The target is the bacterial mRNA interferase RelE.

Target sequence: MSWEIDFLEDAVDDLRHLDGAVRVQVIKGIKRVSKNPLPTTENGYGKPLGSQDGGNLTNLLKIRFRNLDIRVVYKIERRDSVIRIIIISARANNQVYKDAAKRRGKCNL

Starting minibinder sequence: QSETNMLFDEAEEIGESAKSKEEQLKKAEEMEEKYLARGGVSPVLIMAAKELAKDYFEEKVKKENQ

Folding the sequences together gives this model.
Amino acid sequence: MSWEIDFLEDAVDDLRHLDGAVRVQVIKGIKRVSKNPLPTTENGYGKPLGSQDGGNLTNLLKIRFRNLDIRVVYKIERRDSVIRIIIISARANNQVYKDAAKRRGKCNL
Amino acid sequence: QSETNMLFDEAEEIGESAKSKEEQLKKAEEMEEKYLARGGVSPVLIMAAKELAKDYFEEKVKKENQ
Repeated sequence: MSWEIDFLEDAVDDLRHLDGAVRVQVIKGIKRVSKNPLPTTENGYGKPLGSQDGGNLTNLLKIRFRNLDIRVVYKIERRDSVIRIIIISARANNQVYKDAAKRRGKCNL
Repeated sequence: QSETNMLFDEAEEIGESAKSKEEQLKKAEEMEEKYLARGGVSPVLIMAAKELAKDYFEEKVKKENQ
């Protein structure tokens, strides 16, 4: 069973800014994850993020495309089986997680 | 059976099946018109799917030329 994929509008913008070859691989990876997007603690693909900053990373998950240096941060809606893509980023530092929390805050209030 | 999954699956099928760039572009426009008329998916996401169909086609051509 594949979960429904929903993108925040800013995440669609991220997708459109990728090189085409990278975009194909990222979409293939997101589709694979959508078949089991649960946290790794529940035998899914998503690595839970901690609640370390004021933006609250609780309930956010990440996947990493190692060969592409791309990180995708998402959340899941268990009731409706939806994976909600928050950010797609080539940045390899904590800024991506701060940006993900900011985007979630704008949309989830 | 999500609209987003269907859109991305159609984009992949268009890119993989098209026999020429002209055919890929025509099918991508037909896909765009269909999803705009149906609703349920944002125009920005539909544009991303058109780009994705092109990307799949280009990757296929690249592999065939190897």

All structures and binding outcomes described here are computed predictions, and none has been measured.

The first mutant carries A48->W in helix 3 of the binder, where the alanine rests against target R16. If tested, it should come out far behind the baseline, the best design so far, which is here the starting sequence. The tryptophan reaches target V12, L15, R16 and R23, but binder N5, V44 and E51 lose packing contacts. The indole is probably too bulky for this close approach and displaces its neighbours.

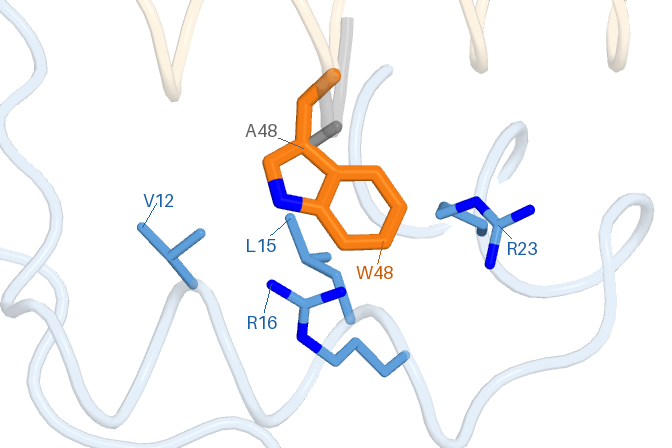
A48->W beside target V12, L15, R16 and R23, with the old side chain in gray, the new one in orange and target residues in blue. Dashes in these pictures mark polar contacts in a single prediction; only those that persist from model to model count as bonds in the text.

The replacement L45->F enlarges a helix 3 leucine that lies against target F7. Our calculations indicate that it is neutral toward complex formation. The phenylalanine keeps target F7 and adds E9 and V12, while binder T4 loses its hold on target I5 and binder F8 leaves target I27. The gains and losses plausibly cancel.

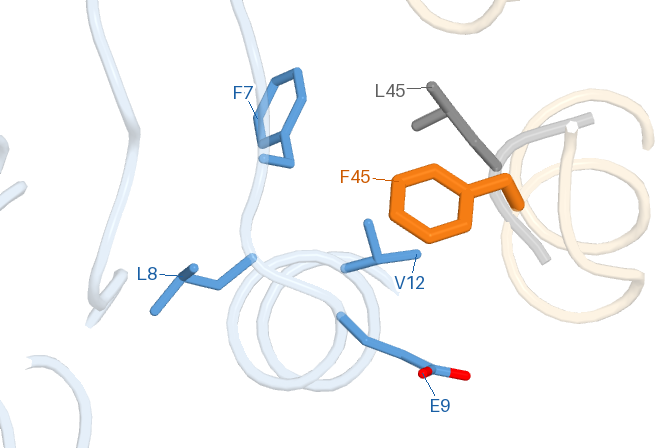
L45->F with target F7, L8, E9 and V12.

At the adjacent binder position, V44->L lengthens a side chain that contacts target V12. In the prediction, this seems not to matter for binding. The leucine still meets V12 and extends to target R16, suggesting that there is room for a larger aliphatic group but little reward for it.

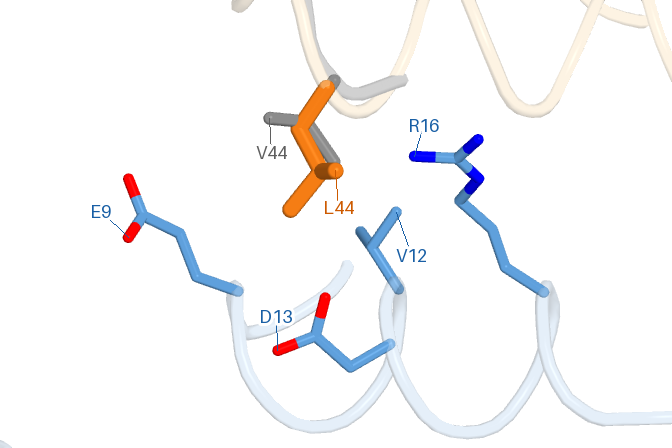
V44->L with target E9, V12, D13 and R16.

In helix 1, E12->Q removes the charge from a glutamate that forms a salt bridge with target K31. The predicted effect on binding is neutral. The glutamine only grazes target K28 and K31. Binder D9 also pairs with K31, which may make the bridge from position 12 dispensable.

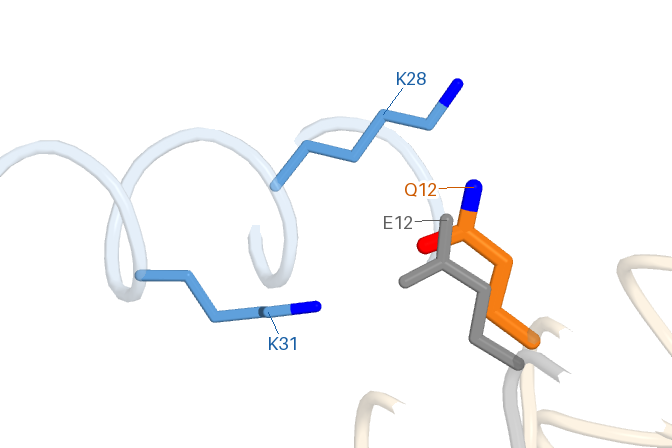
E12->Q with target K28 and K31.

The mutant L52->V shortens a helix 3 residue seated against R23, V24 and I27 on a target helix. Modelled recognition of the target is intact in this variant. The valine retains only the contact with R23, so a smaller hydrophobic side chain appears to be sufficient here.

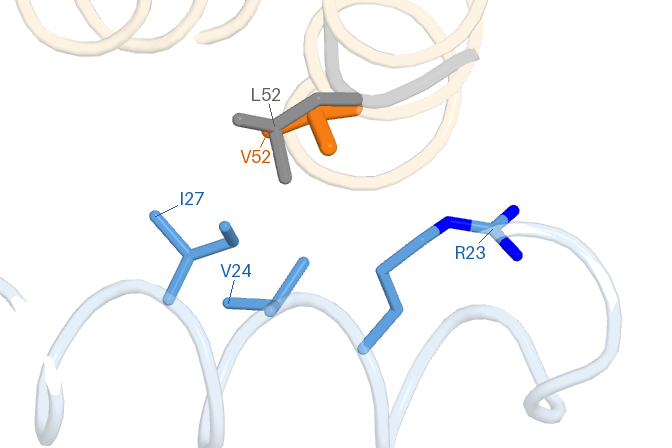
L52->V with target R23, V24 and I27.

Further along helix 3, E59->A truncates a glutamate that leans on target A21. Applied to this binder, it yields a predicted affinity equivalent to that of the baseline. The alanine makes no lasting target contact, and the bridge between binder E12 and target K31 also lapses. Neither interaction seems to contribute much.

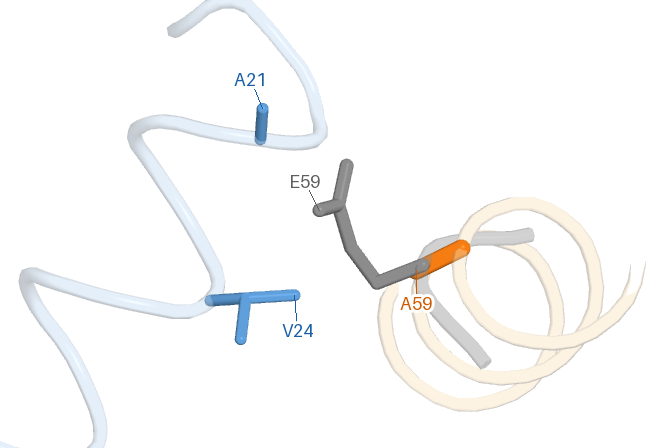
E59->A with target A21 and V24.

The replacement Y56->F strips the hydroxyl from a helix 3 tyrosine lying against target V24 and K28. In a test, this mutant should come out level with the baseline. The phenylalanine keeps both partners amid some exchange of contacts elsewhere, which suggests that the ring does the packing and the hydroxyl adds little.

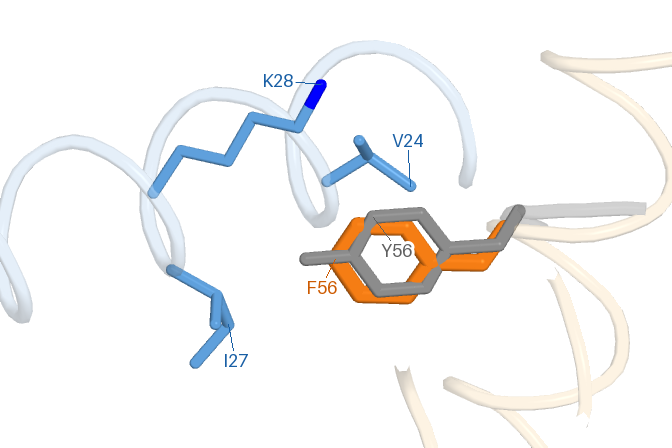
Y56->F with target V24, I27 and K28.

With E59->D, the binder glutamate that touches target A21 keeps its charge but loses a methylene group. The calculations indicate that this disfavors complex formation. The aspartate has no persistent target contact, but neither does the tolerated alanine, so the contacts do not explain the decline. One possibility is that aspartate, a poorer helix former than either glutamate or alanine, destabilizes helix 3.

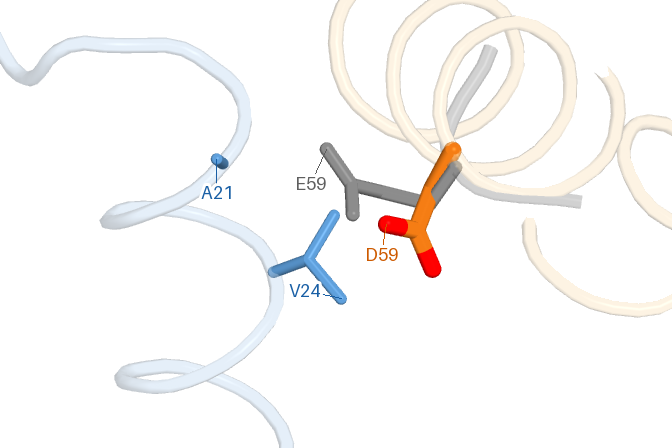
E59->D with target A21 and V24.

The mutant S17->T adds a methyl group to a helix 1 serine that does not engage the target. According to the model, binding seems unaffected. The threonine likewise stays clear of the target, and the binder apparently accommodates its branched side chain.

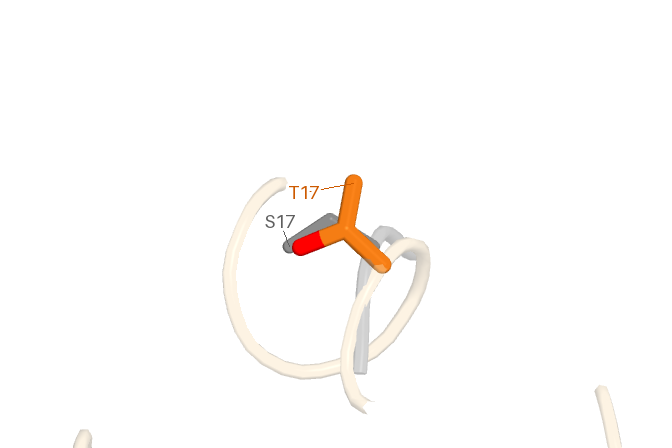
S17->T, with no target residue near enough to be drawn.

In L52->H, an imidazole takes the place of the binder leucine that contacts target R23, V24 and I27. The computed effect is unfavorable for binding. The histidine keeps V24 and I27, but binder A48 parts from target R16, binder Y56 from target V24 and binder N5 from target I5. Since valine is tolerated despite its shorter reach, the polarity or shape of the ring is the likelier problem.

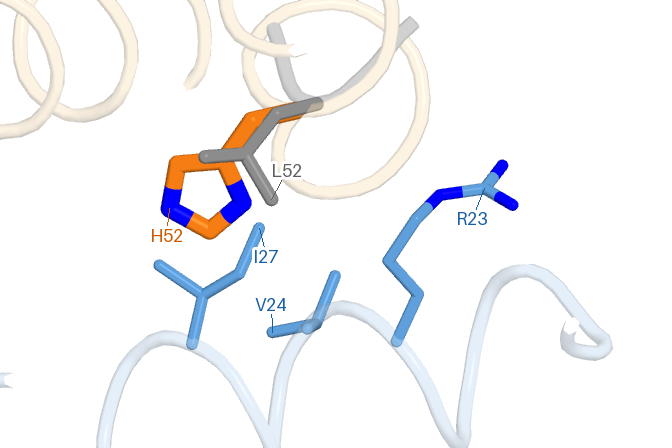
L52->H with target R23, V24 and I27.

The replacement F8->D puts a carboxylate in helix 1, where the phenylalanine nestles against target F7 and I27. Predicted recognition of the target is far poorer in this variant. No reliable bound arrangement emerges, so new contacts cannot be assigned. Removing the ring and pressing a charge against a hydrophobic patch would both be expected to carry a cost.

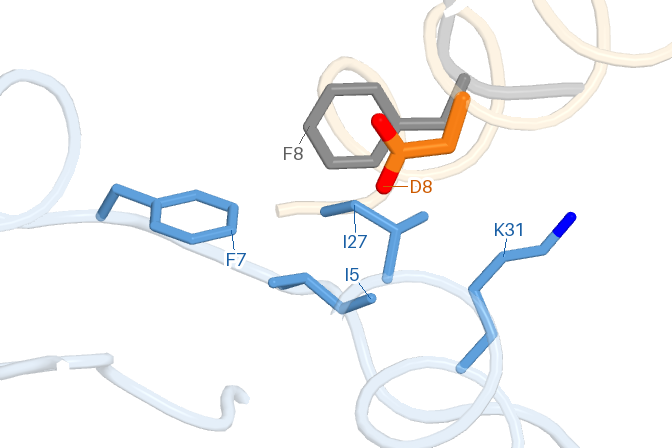
F8->D laid onto the pose of the earlier design, with target I5, F7, I27 and K31.

Near the binder's amino terminus, E3->D shortens a glutamate that only brushes target E4. This change yields a binder expected to match the baseline, which is still the starting design. The aspartate has no stable partner on the target, and there is probably little to lose at so peripheral a position.

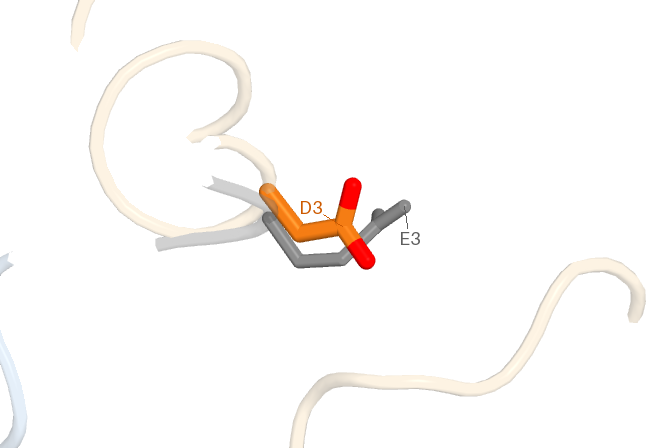
E3->D, with no target residue within drawing range.

The mutant D55->A removes a helix 3 carboxylate that sits against target G20 and forms a salt bridge with target R23. If tested, it should come out ahead, and it becomes the new baseline. The alanine lies against both G20 and R23. Elsewhere, binder T4 gains hydrogen bonds to target E4 and binder S42 bonds to target D6, while the bridge from binder E12 to target K31 is among the contacts lost. Glycine leaves the target backbone exposed, and a helix-favoring methyl side chain may fit there better than a carboxylate that must shed water.

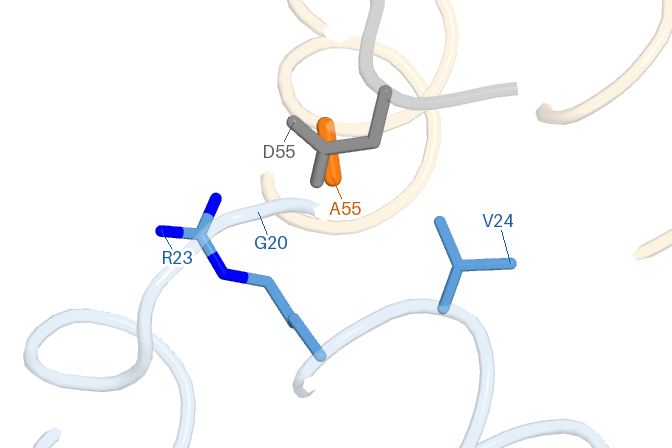
D55->A with target G20, R23 and V24.

On this baseline, A55->S adds a hydroxyl to the alanine facing target G20 and R23. Our calculations indicate that it strongly disfavors complex formation. The serine stays against G20 and hydrogen bonds to R23, but the binder shifts on the target, and its T4 loses the hydrogen bonds to target E4 and I5. Both aspartate and serine make a polar contact with R23 and both trail alanine, which suggests that close nonpolar packing matters more here.

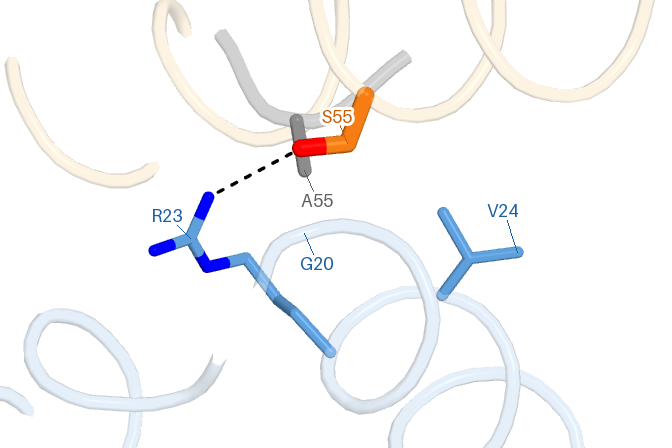
A55->S with target G20, R23 and V24.

The replacement K54->R exchanges one basic residue for another in helix 3, where the lysine makes only glancing contact with target R23. In the prediction, it seems to hurt binding severely. The arginine finds no consistent target partner. Binder S42 loses its hydrogen bond to target D6, binder M47 leaves target V12, and binder V44 moves from target F7 to V12. These distant changes do not clearly account for so large a loss.

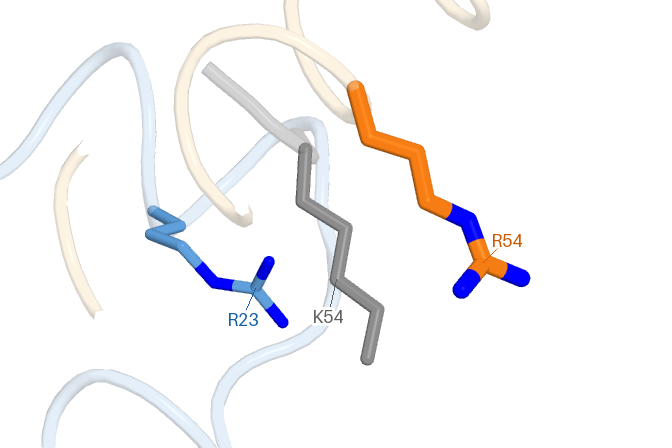
K54->R with target R23.

In F8->L, a smaller aliphatic group replaces the helix 1 ring, which in the current baseline contacts target I27 and K31. The predicted effect is favorable for binding, and the replacement is carried forward alongside A55. The leucine settles against target F7 as the binder repositions. Binder T4 now also meets F7, while binder N5 contacts target E4 and hydrogen bonds to the backbone of target W3. The hydrogen bonds from binder T4 to target E4 and from binder S42 to target D6 disappear. Leucine preserves the hydrophobic character that aspartate lacks, and may let helix 1 lie more snugly along the target strand.

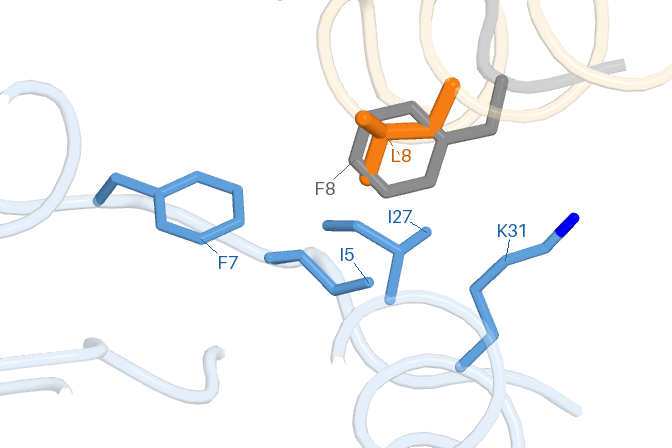
F8->L with target I5, F7, I27 and K31.

The mutant L52->T, built on the baseline containing L8 and A55, alters the binder leucine spanning target R23, V24 and I27. Computed recognition of the target is much poorer. The threonine touches only I27. Valine has nearly the same shape and is tolerated, so the hydroxyl is the probable liability, although the two replacements are made on different baselines.

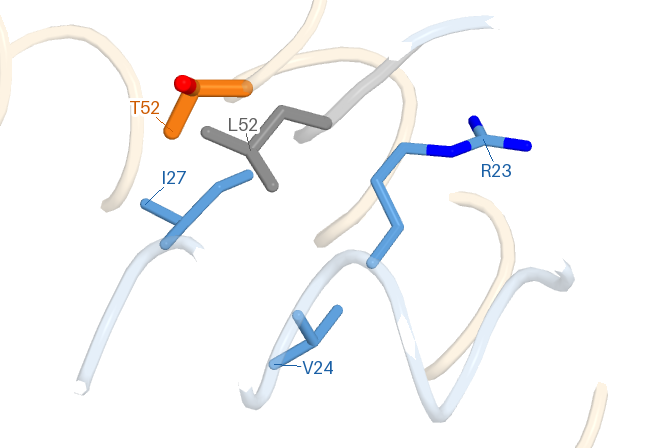
L52->T with target R23, V24 and I27.

The replacement N5->Q lengthens a helix 1 asparagine that hydrogen bonds to the backbone of target W3 and I5 and lies against target E4 and I5. Applied to the baseline, it is predicted to yield a looser binder. The glutamine loses these interactions and merely skims target S2 and W3. Backbone hydrogen bonds demand precise geometry, and the extra methylene probably carries the amide out of position.

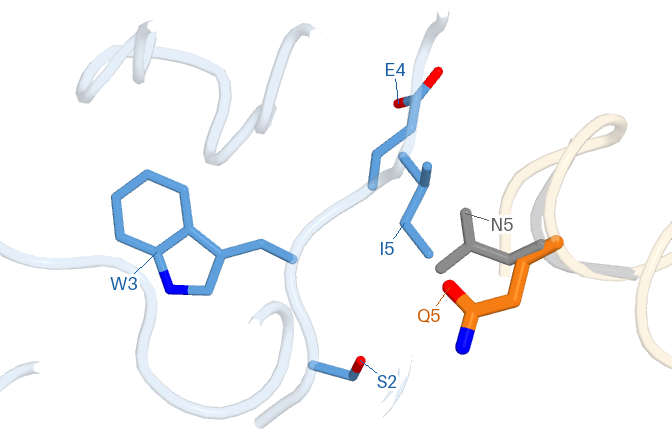
N5->Q with target S2, W3, E4 and I5.

In helix 2, L25->Q introduces a polar side chain where the leucine has no sustained contact with the target. If tested, the mutant should come out even with the baseline. The glutamine also remains off the interface, which likely explains the tolerance, although binder N5 loses its contact with target E4.

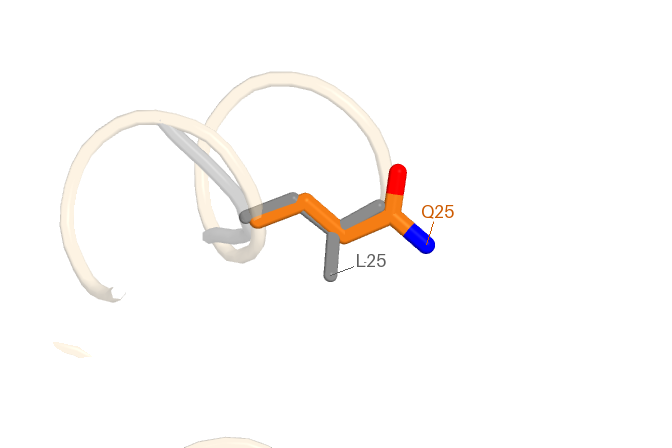
L25->Q, with no target residue close enough to be shown.

The best design overall is F8->L/D55->A. Its interface is modelled with confidence, and it is predicted to bind far better than the starting design.

Final sequence: QSETNMLLDEAEEIGESAKSKEEQLKKAEEMEEKYLARGGVSPVLIMAAKELAKAYFEEKVKKENQ

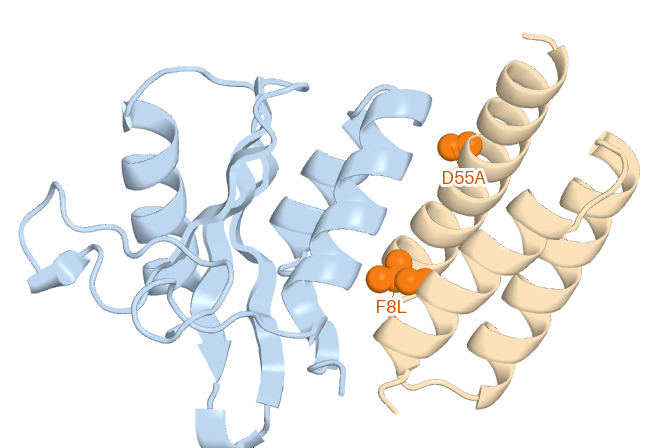
The whole final complex, with the target in pale blue, the binder in pale orange and the side chains of F8->L/D55->A as orange spheres.

Taken together, the predictions favor a binder that lays helix 1 along target W3 to F7 and helix 3 across the helical surface from target V12 to I27. Binder positions 5, 8, 48, 52 and 55 appear to carry this interface. Position 5 favors asparagine, whose length suits hydrogen bonding to the target backbone. Position 8 needs a hydrophobic side chain near target F7, with leucine preferred to phenylalanine when A55 is present. Position 52 calls for an aliphatic group facing target R23, V24 and I27, and alanine suits the close approaches of position 48 to target R16 and position 55 to target G20. Salt bridges from binder D9 and E12 to target K31 and from binder E51 to target R16 accompany this packing, although the E12 bridge seems expendable.

The predictions disfavor aspartate at binder positions 8 and 59, a longer amide at 5, tryptophan at 48, polar side chains at 52 and 55, and arginine at 54. Conservative hydrophobic replacements at 44, 45 and 56 are tolerated without benefit. On this face of RelE, predicted binding gains more from compact, well-fitting nonpolar side chains than from added bulk or a polar contact with target R23.